# An antibody Fv against the helical face of an ESAT-6-like protein

The surface this binder covers is helical and heavily charged, and it draws on two stretches of the target, one near each end of the chain. The target is an ESAT-6-like protein from an unclassified Sarcina. Nothing here has been made or tested in a lab, so every structure and every effect on binding is a computed prediction.

Target sequence: MKTAGQISMNYREAIQQARDLDTLADKVRSTANDKVEQSMQVLSSGWKGNNASEFLRKYGQLKQQILDSAKELNAIADDIRRTAKIVYDAEMAALRIAQTRKA

Starting Fv: VH: QVQLVQSGAEVKKPGASVKVSCKASGYNFTKSDIVWVRQAPGQGLEWMGDLEIEGDIKFYSENFKGRVTMTRDTSTSTVYMELSSLRSEDTAVYYCARLNEYTGVLLHWGQGTLVTVSS VL: DIQMTQSPSSLSASVGDRVTITCQASQDINKRLSWYQQKPGKAPKLLIYYTDLLLDGVPSRFSGSGSGQDYTLTISSLQPEDFATYYCLQYNKLPWTFGQGTKLEIK

Predicted starting complex, target first:
Amino acid sequence: MKTAGQISMNYREAIQQARDLDTLADKVRSTANDKVEQSMQVLSSGWKGNNASEFLRKYGQLKQQILDSAKELNAIADDIRRTAKIVYDAEMAALRIAQTRKA
Amino acid sequence: QVQLVQSGAEVKKPGASVKVSCKASGYNFTKSDIVWVRQAPGQGLEWMGDLEIEGDIKFYSENFKGRVTMTRDTSTSTVYMELSSLRSEDTAVYYCARLNEYTGVLLHWGQGTLVTVSS
Amino acid sequence: DIQMTQSPSSLSASVGDRVTITCQASQDINKRLSWYQQKPGKAPKLLIYYTDLLLDGVPSRFSGSGSGQDYTLTISSLQPEDFATYYCLQYNKLPWTFGQGTKLEIK
Repeated sequence: MKTAGQISMNYREAIQQARDLDTLADKVRSTANDKVEQSMQVLSSGWKGNNASEFLRKYGQLKQQILDSAKELNAIADDIRRTAKIVYDAEMAALRIAQTRKA
Repeated sequence: QVQLVQSGAEVKKPGASVKVSCKASGYNFTKSDIVWVRQAPGQGLEWMGDLEIEGDIKFYSENFKGRVTMTRDTSTSTVYMELSSLRSEDTAVYYCARLNEYTGVLLHWGQGTLVTVSS
Repeated sequence: DIQMTQSPSSLSASVGDRVTITCQASQDINKRLSWYQQKPGKAPKLLIYYTDLLLDGVPSRFSGSGSGQDYTLTISSLQPEDFATYYCLQYNKLPWTFGQGTKLEIK
């Protein structure tokens, strides 16, 4: 039987994993907004024509896909938070029932 | 703007208890944890515990387990830290700090509350 | 518990100097390290989290690096307002633990 302390620590570890995913999302956004955007500006200044325009359009789509991946990381983090709370509540309820039987 | 305003300085005798309040404003109170950190005079920082407000979920440092009680009043956006059985080594500045709900770091800090345990 | 050993404990430097402060963890903390600045009589102020992510509003002369057990705070060109005590904090596992602090003084 897990103790209340162990149940709480397991919950905290799951919350930490969710927070790490949100931090990773921040790093992914920073890459897209700083480095990918700067590369697009360099390419657009030095390359002309229909092929250059088409490449830059596709490169802009890549930037958006990277930003969309960051949103997915945030969504997974939120799912982890919700699941961690459900497990915490269930385990604490089971502990309360076991303690009531003991009394 | 985020603010954490703590109760005023206290002088206590050994064996007494102290209850420090921390009133939060400028953010969604229930969405962030409040962390307590203390600093003895001329010393570094020591984590005391973490209170998750919405779920009322508490994590205490083993060094303080049994002597620290953290509570909250969501109607006044206030958290409390009570330290019992005070000793002279408990003389410190006690800080509350807001934990960012996404990154898990201590983003905003209260002004600190000096607790002096004399004799 | 994870011990955080901060070096140096104090450092004298001149305005314009590049300074480096290190923290070593007793085990891998998976980049879950933050840096705080504290001036006398004031609460600590967050500068950097997750090793190298600069909080909005913190000057770009501050930077962080590291991985595993070894982490570094660098100030590239010291300004008068940077004289303070600096703390690292590991937030990988409870209990959270701070380094002992580094007092940065004017030379």

H: and L: mark the binder's heavy and light chains, each numbered sequentially rather than by an antibody scheme. Residues without a prefix belong to the target. Each trial applies a mutation to the template, meaning the best design so far.

## The light chain at Asp26 and Gln16

Trial 1 is L:Y49R, at a framework position where the tyrosine hydrogen-bonds to Asp26. The variant's predicted affinity comes out about even with the template's, so the template stays. The arginine forms a salt bridge with the same aspartate, while H:Asp33 loses its bridge to Arg19. Apparently either long hydrogen-bond donor can serve Asp26, with no net benefit from the charge.

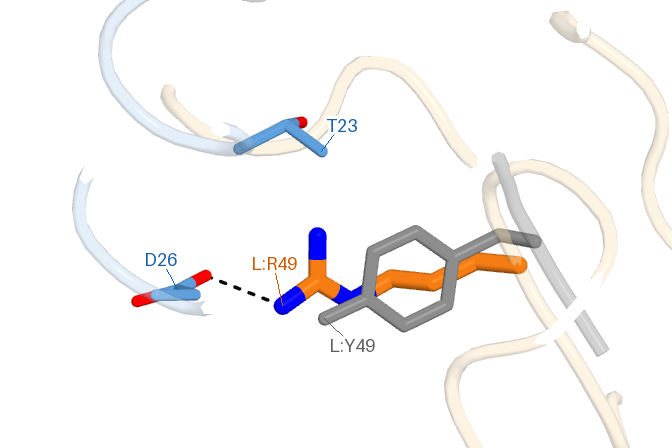
L:Y49R beside Thr23 and Asp26, with the old side chain in gray, the new one in orange and target residues in blue. Here and below, any dashes link polar atoms that lie close in one sampled model; some don't hold up in repeat predictions, and the text doesn't count them.

Trial 2, L:Y91N, replaces a CDR-L3 tyrosine that only grazes Gln16. The model says this weakens the interface, and the mutation is dropped. No reliable bound arrangement emerges, so there are no new contacts to read. With so little direct contact to lose, the ring may matter as a support for the neighboring loops.

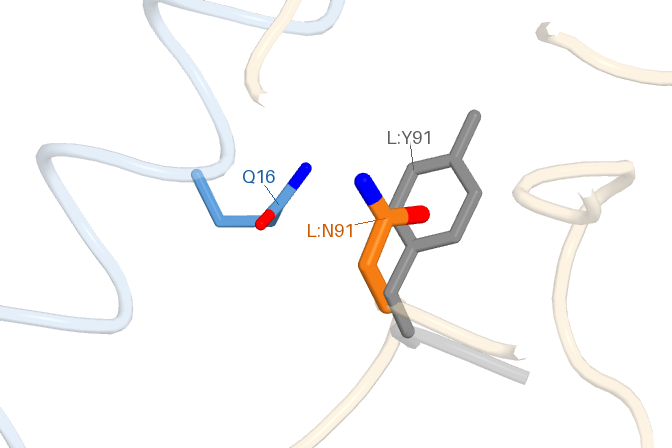
L:Y91N shown with Gln16.

Trial 3, L:Y91F, takes only the hydroxyl off that same tyrosine at Gln16. The predicted grip is no tighter or looser than before, and the template is unchanged. The phenylalanine rests against Gln16, and L:Tyr50 picks up hydrogen bonds to Gln16 and Asp20. Together with the asparagine result, this suggests that the ring matters and the hydroxyl is optional.

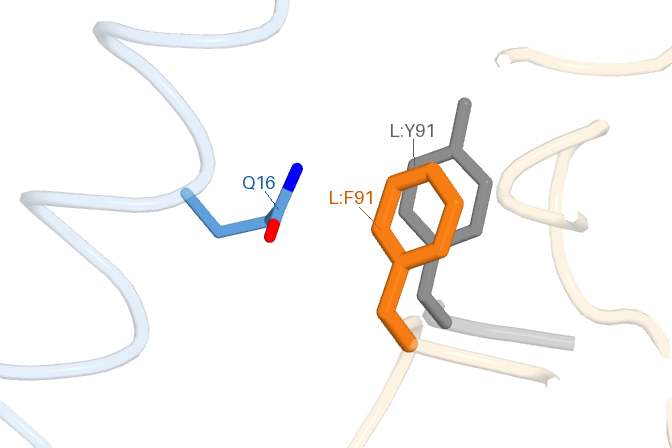
L:Y91F next to Gln16.

## The heavy chain over Arg12 and Arg19

Trial 4 is H:F59Y in CDR-H2, where the phenylalanine lies against Ser8 and Arg12. The thing to know here is that the mutation is predicted to weaken the interaction, so it is set aside. The model cannot place the variant with confidence. A single added hydroxyl may be too bulky or too polar for this spot.

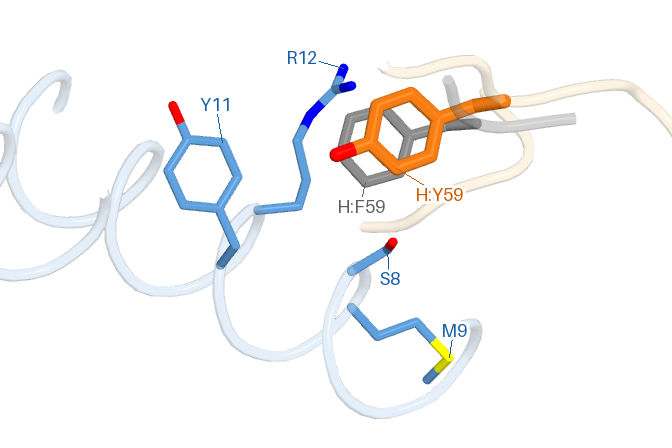
H:F59Y among Ser8, Met9, Tyr11 and Arg12.

Trial 5, H:G104E, puts an acid on a CDR-H3 glycine that just brushes Arg19. Its computed affinity falls behind the template's, and the glycine stays. No dependable complex is predicted. Glutamate looks like a natural partner for arginine, but there may be no room for a side chain, or the loop may need glycine's backbone freedom.

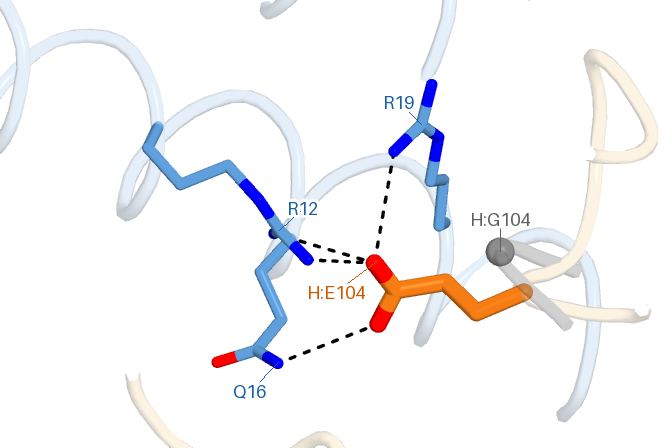
H:G104E with Arg12, Gln16 and Arg19.

## CDR-L2 at Lys27

Trial 6 is L:L53H, at a leucine that leans on Lys27. The model says the interface is about as strong as before, and the template keeps its leucine. The histidine contacts Thr23 instead, and L:Tyr49 loses its hydrogen bond to Asp26. This position seems able to trade one modest contact for another.

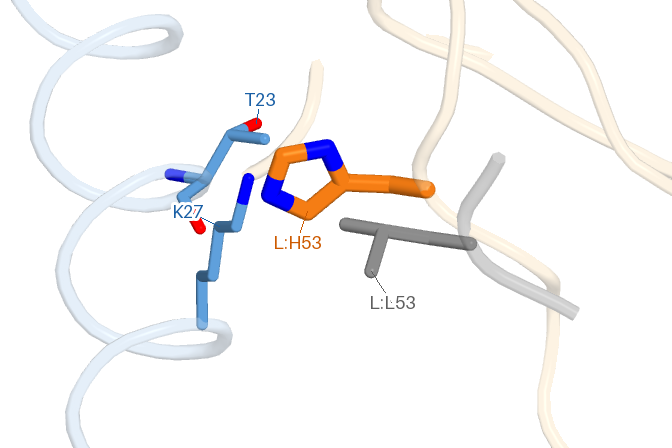
L:L53H near Thr23 and Lys27.

Trial 7, L:D52E, lengthens an aspartate that forms a salt bridge with Lys27. The modelled grip is essentially what it was, so the mutation is not carried forward. Glutamate makes the same bridge and nothing else shifts. Lysine's flexible side chain can presumably meet an acid of either length.

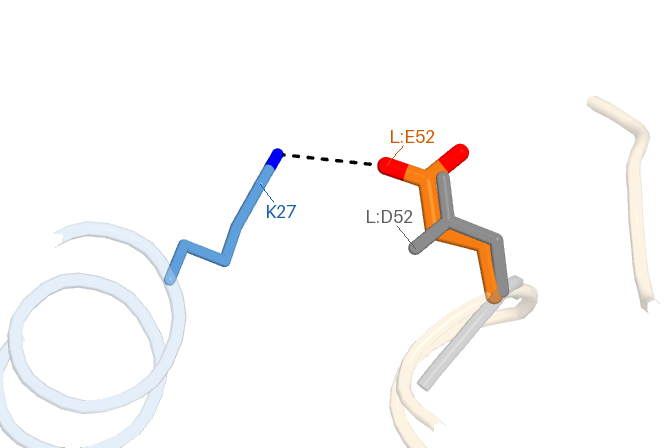
L:D52E opposite Lys27.

## The residues around Arg12

Trial 8 is H:L99F, at a CDR-H3 leucine in marginal contact with Arg12 and Arg19. The mutation is expected to weaken the interaction and is discarded. The variant has no trustworthy docked structure. Aromatic rings can stack well on arginine, but this site may be unable to accommodate something larger and stiffer than leucine.

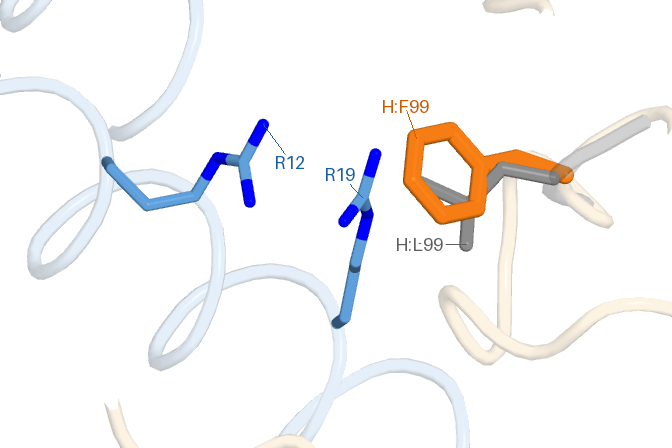
H:L99F with Arg12 and Arg19.

Trial 9, H:D50Y, replaces the CDR-H2 aspartate that is salt-bridged to Arg12. Set against the template, its predicted affinity comes out far behind, and the aspartate stays. Again the model settles on no clear binding mode. The likely cost is twofold: Arg12 loses a counter-charge, and a large ring takes the place of a short side chain.

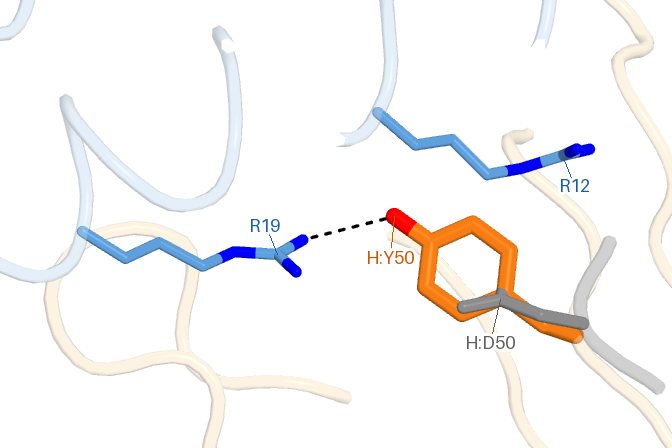
H:D50Y facing Arg12 and Arg19.

Trial 10, L:L94G, removes a CDR-L3 side chain that sits against Met9 and Arg12. The model says the interface weakens, so the leucine is kept. The bound geometry is too uncertain to interpret. Glycine probably gives up nonpolar contact with the methionine and the arginine's aliphatic stem, and it may loosen the loop as well.

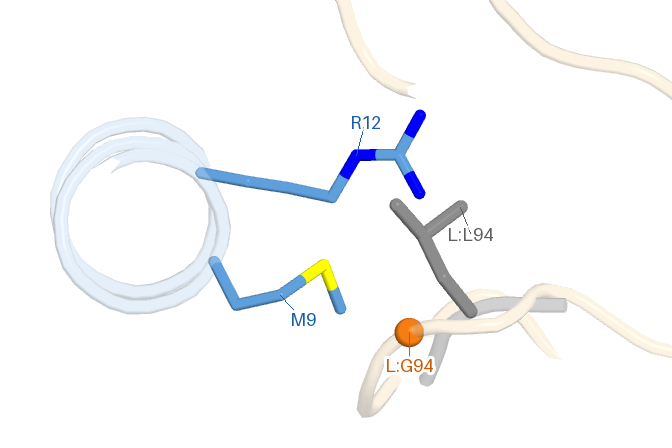
L:L94G alongside Met9 and Arg12.

## CDR-H3 and CDR-H2

Trial 11 is H:N100G, at a CDR-H3 asparagine that hardly reaches Arg19. The predicted grip is tighter than before, and this variant becomes the template. The glycine is just as peripheral. Elsewhere, H:Tyr102 gains contact with Arg81 and H:Phe59 with Met9, while the H:Glu101 backbone loses a hydrogen bond to Arg81. The same shifts appear in trial 1 without benefit, so the contacts do not explain the gain. Perhaps glycine lets the loop sit with less strain.

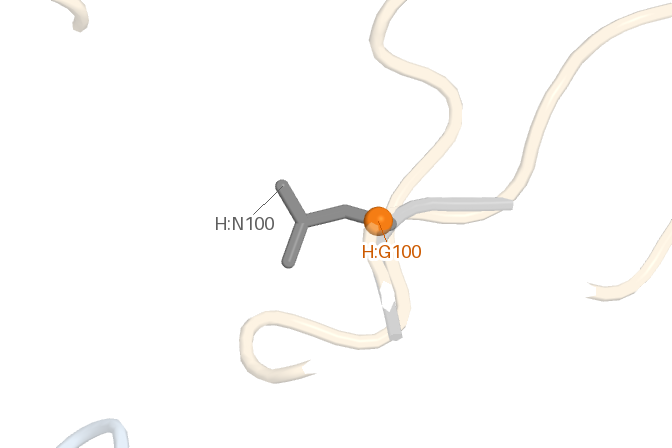
H:N100G, with no target residue close enough to be drawn.

Trial 12, H:G55F, adds a ring to a CDR-H2 glycine that has no consistent contact with the target. The thing to know is that it strengthens the predicted interaction, and it joins H:N100G in the template. The phenylalanine nestles against Tyr11, Lys85, Tyr88 and Asp89, spanning both stretches of the site. H:Glu54 gains a salt bridge to Lys85, although H:Lys31 now sits near that like charge and H:Glu52 loses its hydrogen bond to Tyr11. Covering the two tyrosines and the lysine's stem most likely outweighs those costs.

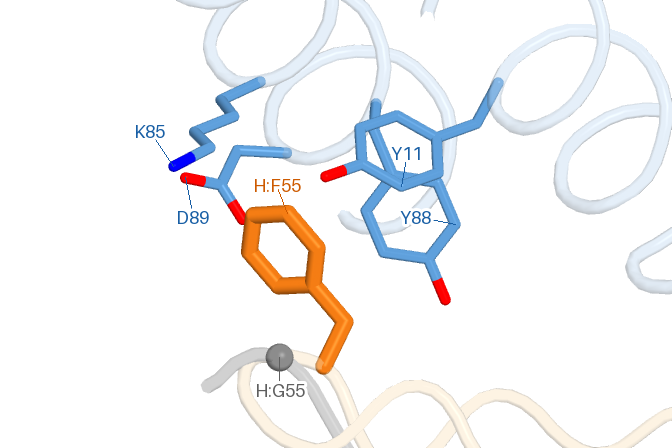
H:G55F with Tyr11, Lys85, Tyr88 and Asp89.

Trial 13, H:F59N, changes the phenylalanine that now covers Met9 and Arg12. Its computed affinity comes out behind the template's, and it is not adopted. The asparagine hydrogen-bonds to the Ser8 side chain and to the backbone of Ser8 and Met9, but it no longer reaches Arg12, and the H:Glu54 bridge to Lys85 disappears. The new hydrogen bonds, which must compete with water, seem a poor exchange for the ring's nonpolar surface.

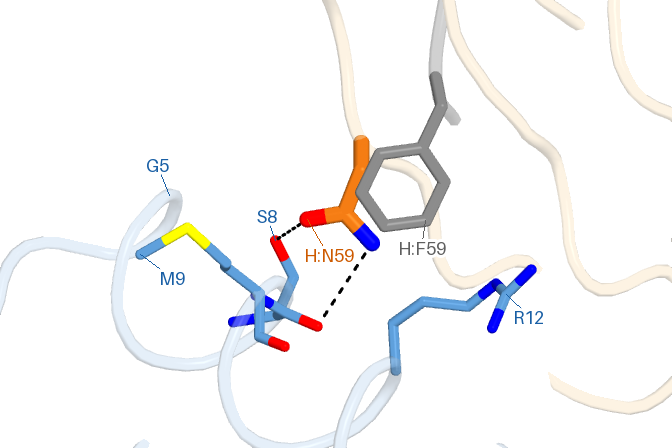
H:F59N near Gly5, Ser8, Met9 and Arg12.

## Both chains along the Met9 to Lys27 stretch

Trial 14 is L:Y50L, at a CDR-L2 tyrosine that lies across Thr23 and Lys27. The model says this weakens the interface, and the template stands. The leucine only skims Asp20 and Thr23, and the H:Glu54 bridge to Lys85 is lost here too. Leucine probably lacks the reach and flat face needed to cover this part of the helix.

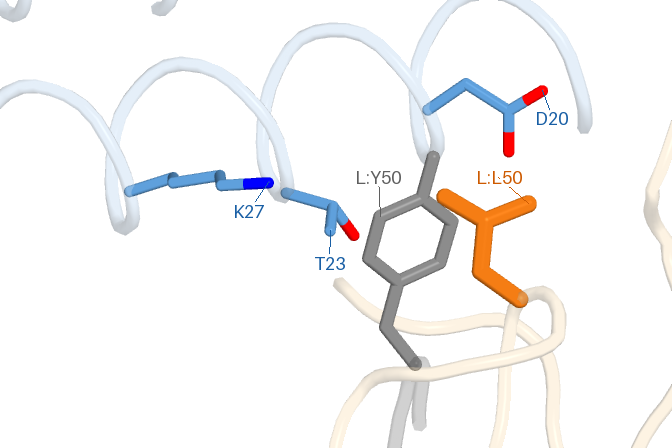
L:Y50L with Asp20, Thr23 and Lys27.

Trial 15 repeats H:L99F on the current template, where the leucine has only a glancing contact with Arg19. The predicted grip is far looser than before, so the leucine remains. This time the ring can be seen against Arg19, and H:Asp33 bridges to that arginine, but H:Tyr102 comes off Arg81. Those changes hardly account for so large a drop. Losses on two templates suggest that the ring disturbs the way CDR-H3 sits.

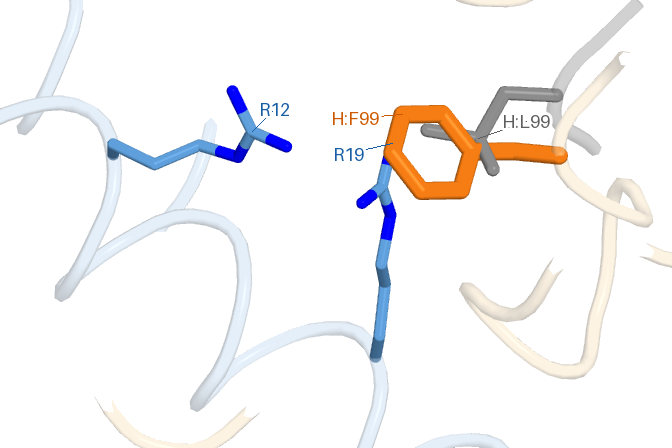
H:L99F shown with Arg12 and Arg19.

Trial 16, L:Y49T, shortens the framework tyrosine that hydrogen-bonds to Asp26. It is predicted to weaken the interaction and is left out. The threonine makes no lasting contact with the target, and H:Glu54 again lets go of Lys85. Since arginine is tolerated here, reach seems to be what counts. The hydrogen bond alone may not be the reason, as trial 6 loses it at no evident cost.

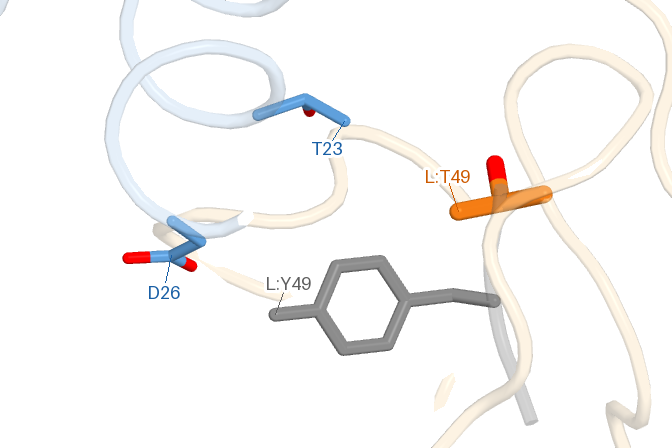
L:Y49T near Thr23 and Asp26.

Trial 17, H:F59S, puts a small polar residue in place of the ring over Met9 and Arg12. Its predicted affinity comes out far behind, and the template is retained. The serine offers only a hydrogen bond to the Ser8 backbone, and the Lys85 bridge is once more absent. With tyrosine, asparagine and serine all losing, the position appears to need both the size and the nonpolar character of phenylalanine.

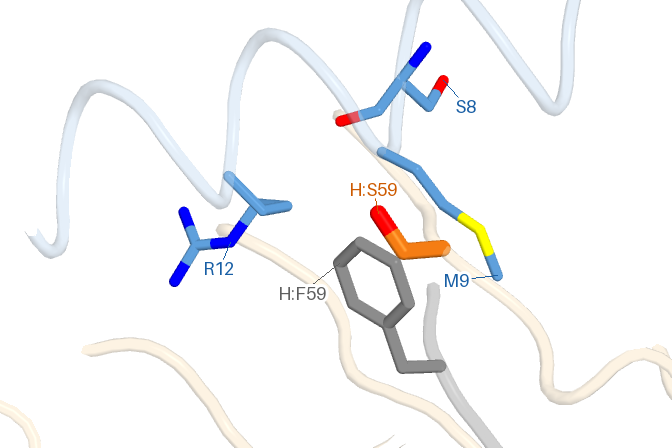
H:F59S beside Ser8, Met9 and Arg12.

## CDR-L1 at Asp20

Trial 18 is L:R32Y, at an arginine that forms a salt bridge with Asp20. The model says the interface strengthens, and the variant becomes the template. The tyrosine hydrogen-bonds to Asp20, and H:Asp33 regains its bridge to Arg19, though that bridge also appears in several weaker variants. Plausibly, tyrosine satisfies Asp20 at a lower cost in shed water and without bringing positive charge near the target's arginines.

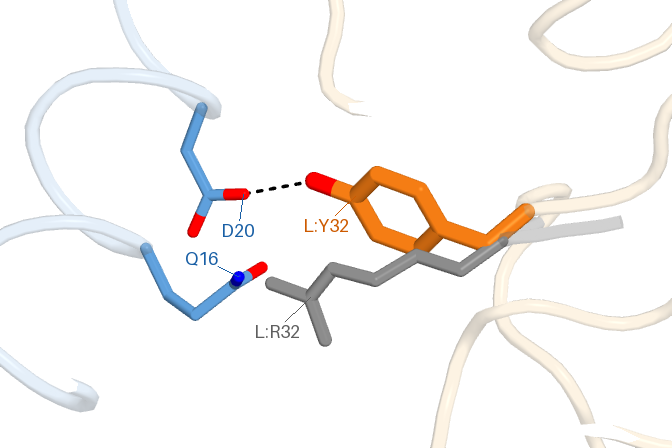
L:R32Y with Gln16 and Asp20.

## What this target wants from a binder

The best design overall carries H:G55F/N100G and L:R32Y. It is predicted to bind far better than the starting Fv, although its modelled interface is only moderately confident.

Final Fv: VH: QVQLVQSGAEVKKPGASVKVSCKASGYNFTKSDIVWVRQAPGQGLEWMGDLEIEFDIKFYSENFKGRVTMTRDTSTSTVYMELSSLRSEDTAVYYCARLGEYTGVLLHWGQGTLVTVSS VL: DIQMTQSPSSLSASVGDRVTITCQASQDINKYLSWYQQKPGKAPKLLIYYTDLLLDGVPSRFSGSGSGQDYTLTISSLQPEDFATYYCLQYNKLPWTFGQGTKLEIK

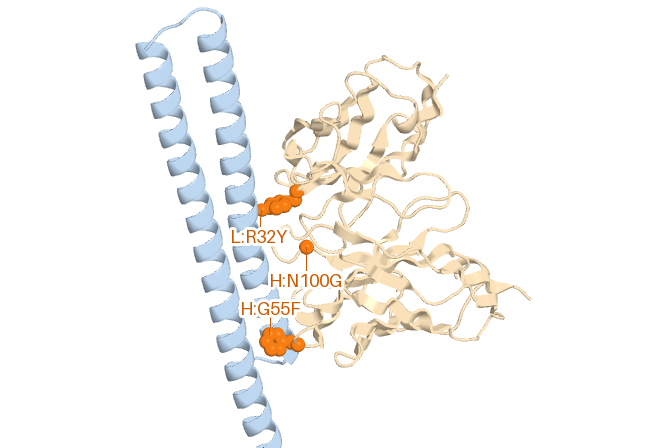
The whole final complex, with the target in pale blue, the binder in pale orange and side chains that differ from the start as orange spheres.

The predictions favor a short acid at H:50 for Arg12, with nonpolar cover for Met9 and Arg12 from H:Phe59 and L:Leu94. They also favor an aromatic ring at H:55, over the patch formed by Tyr11, Lys85 and Tyr88. In CDR-H3, glycine is preferred at H:100 and H:104, and leucine over phenylalanine at H:99.

On the light chain, the predictions favor tyrosine at L:32 for Asp20, tyrosine at L:50 over Thr23, a ring at L:91, and a side chain at L:49 long enough to reach Asp26. The Lys27 end is more forgiving, accepting either acid at L:52 and leucine or histidine at L:53.

They argue against adding bulk at H:50, H:99 or H:104, shrinking L:49, L:50, L:91 or L:94, and introducing polar groups at H:59. Charged as this surface is, an extra salt bridge or hydrogen bond does not by itself improve the predicted binding, and well-placed rings often appear to count for more.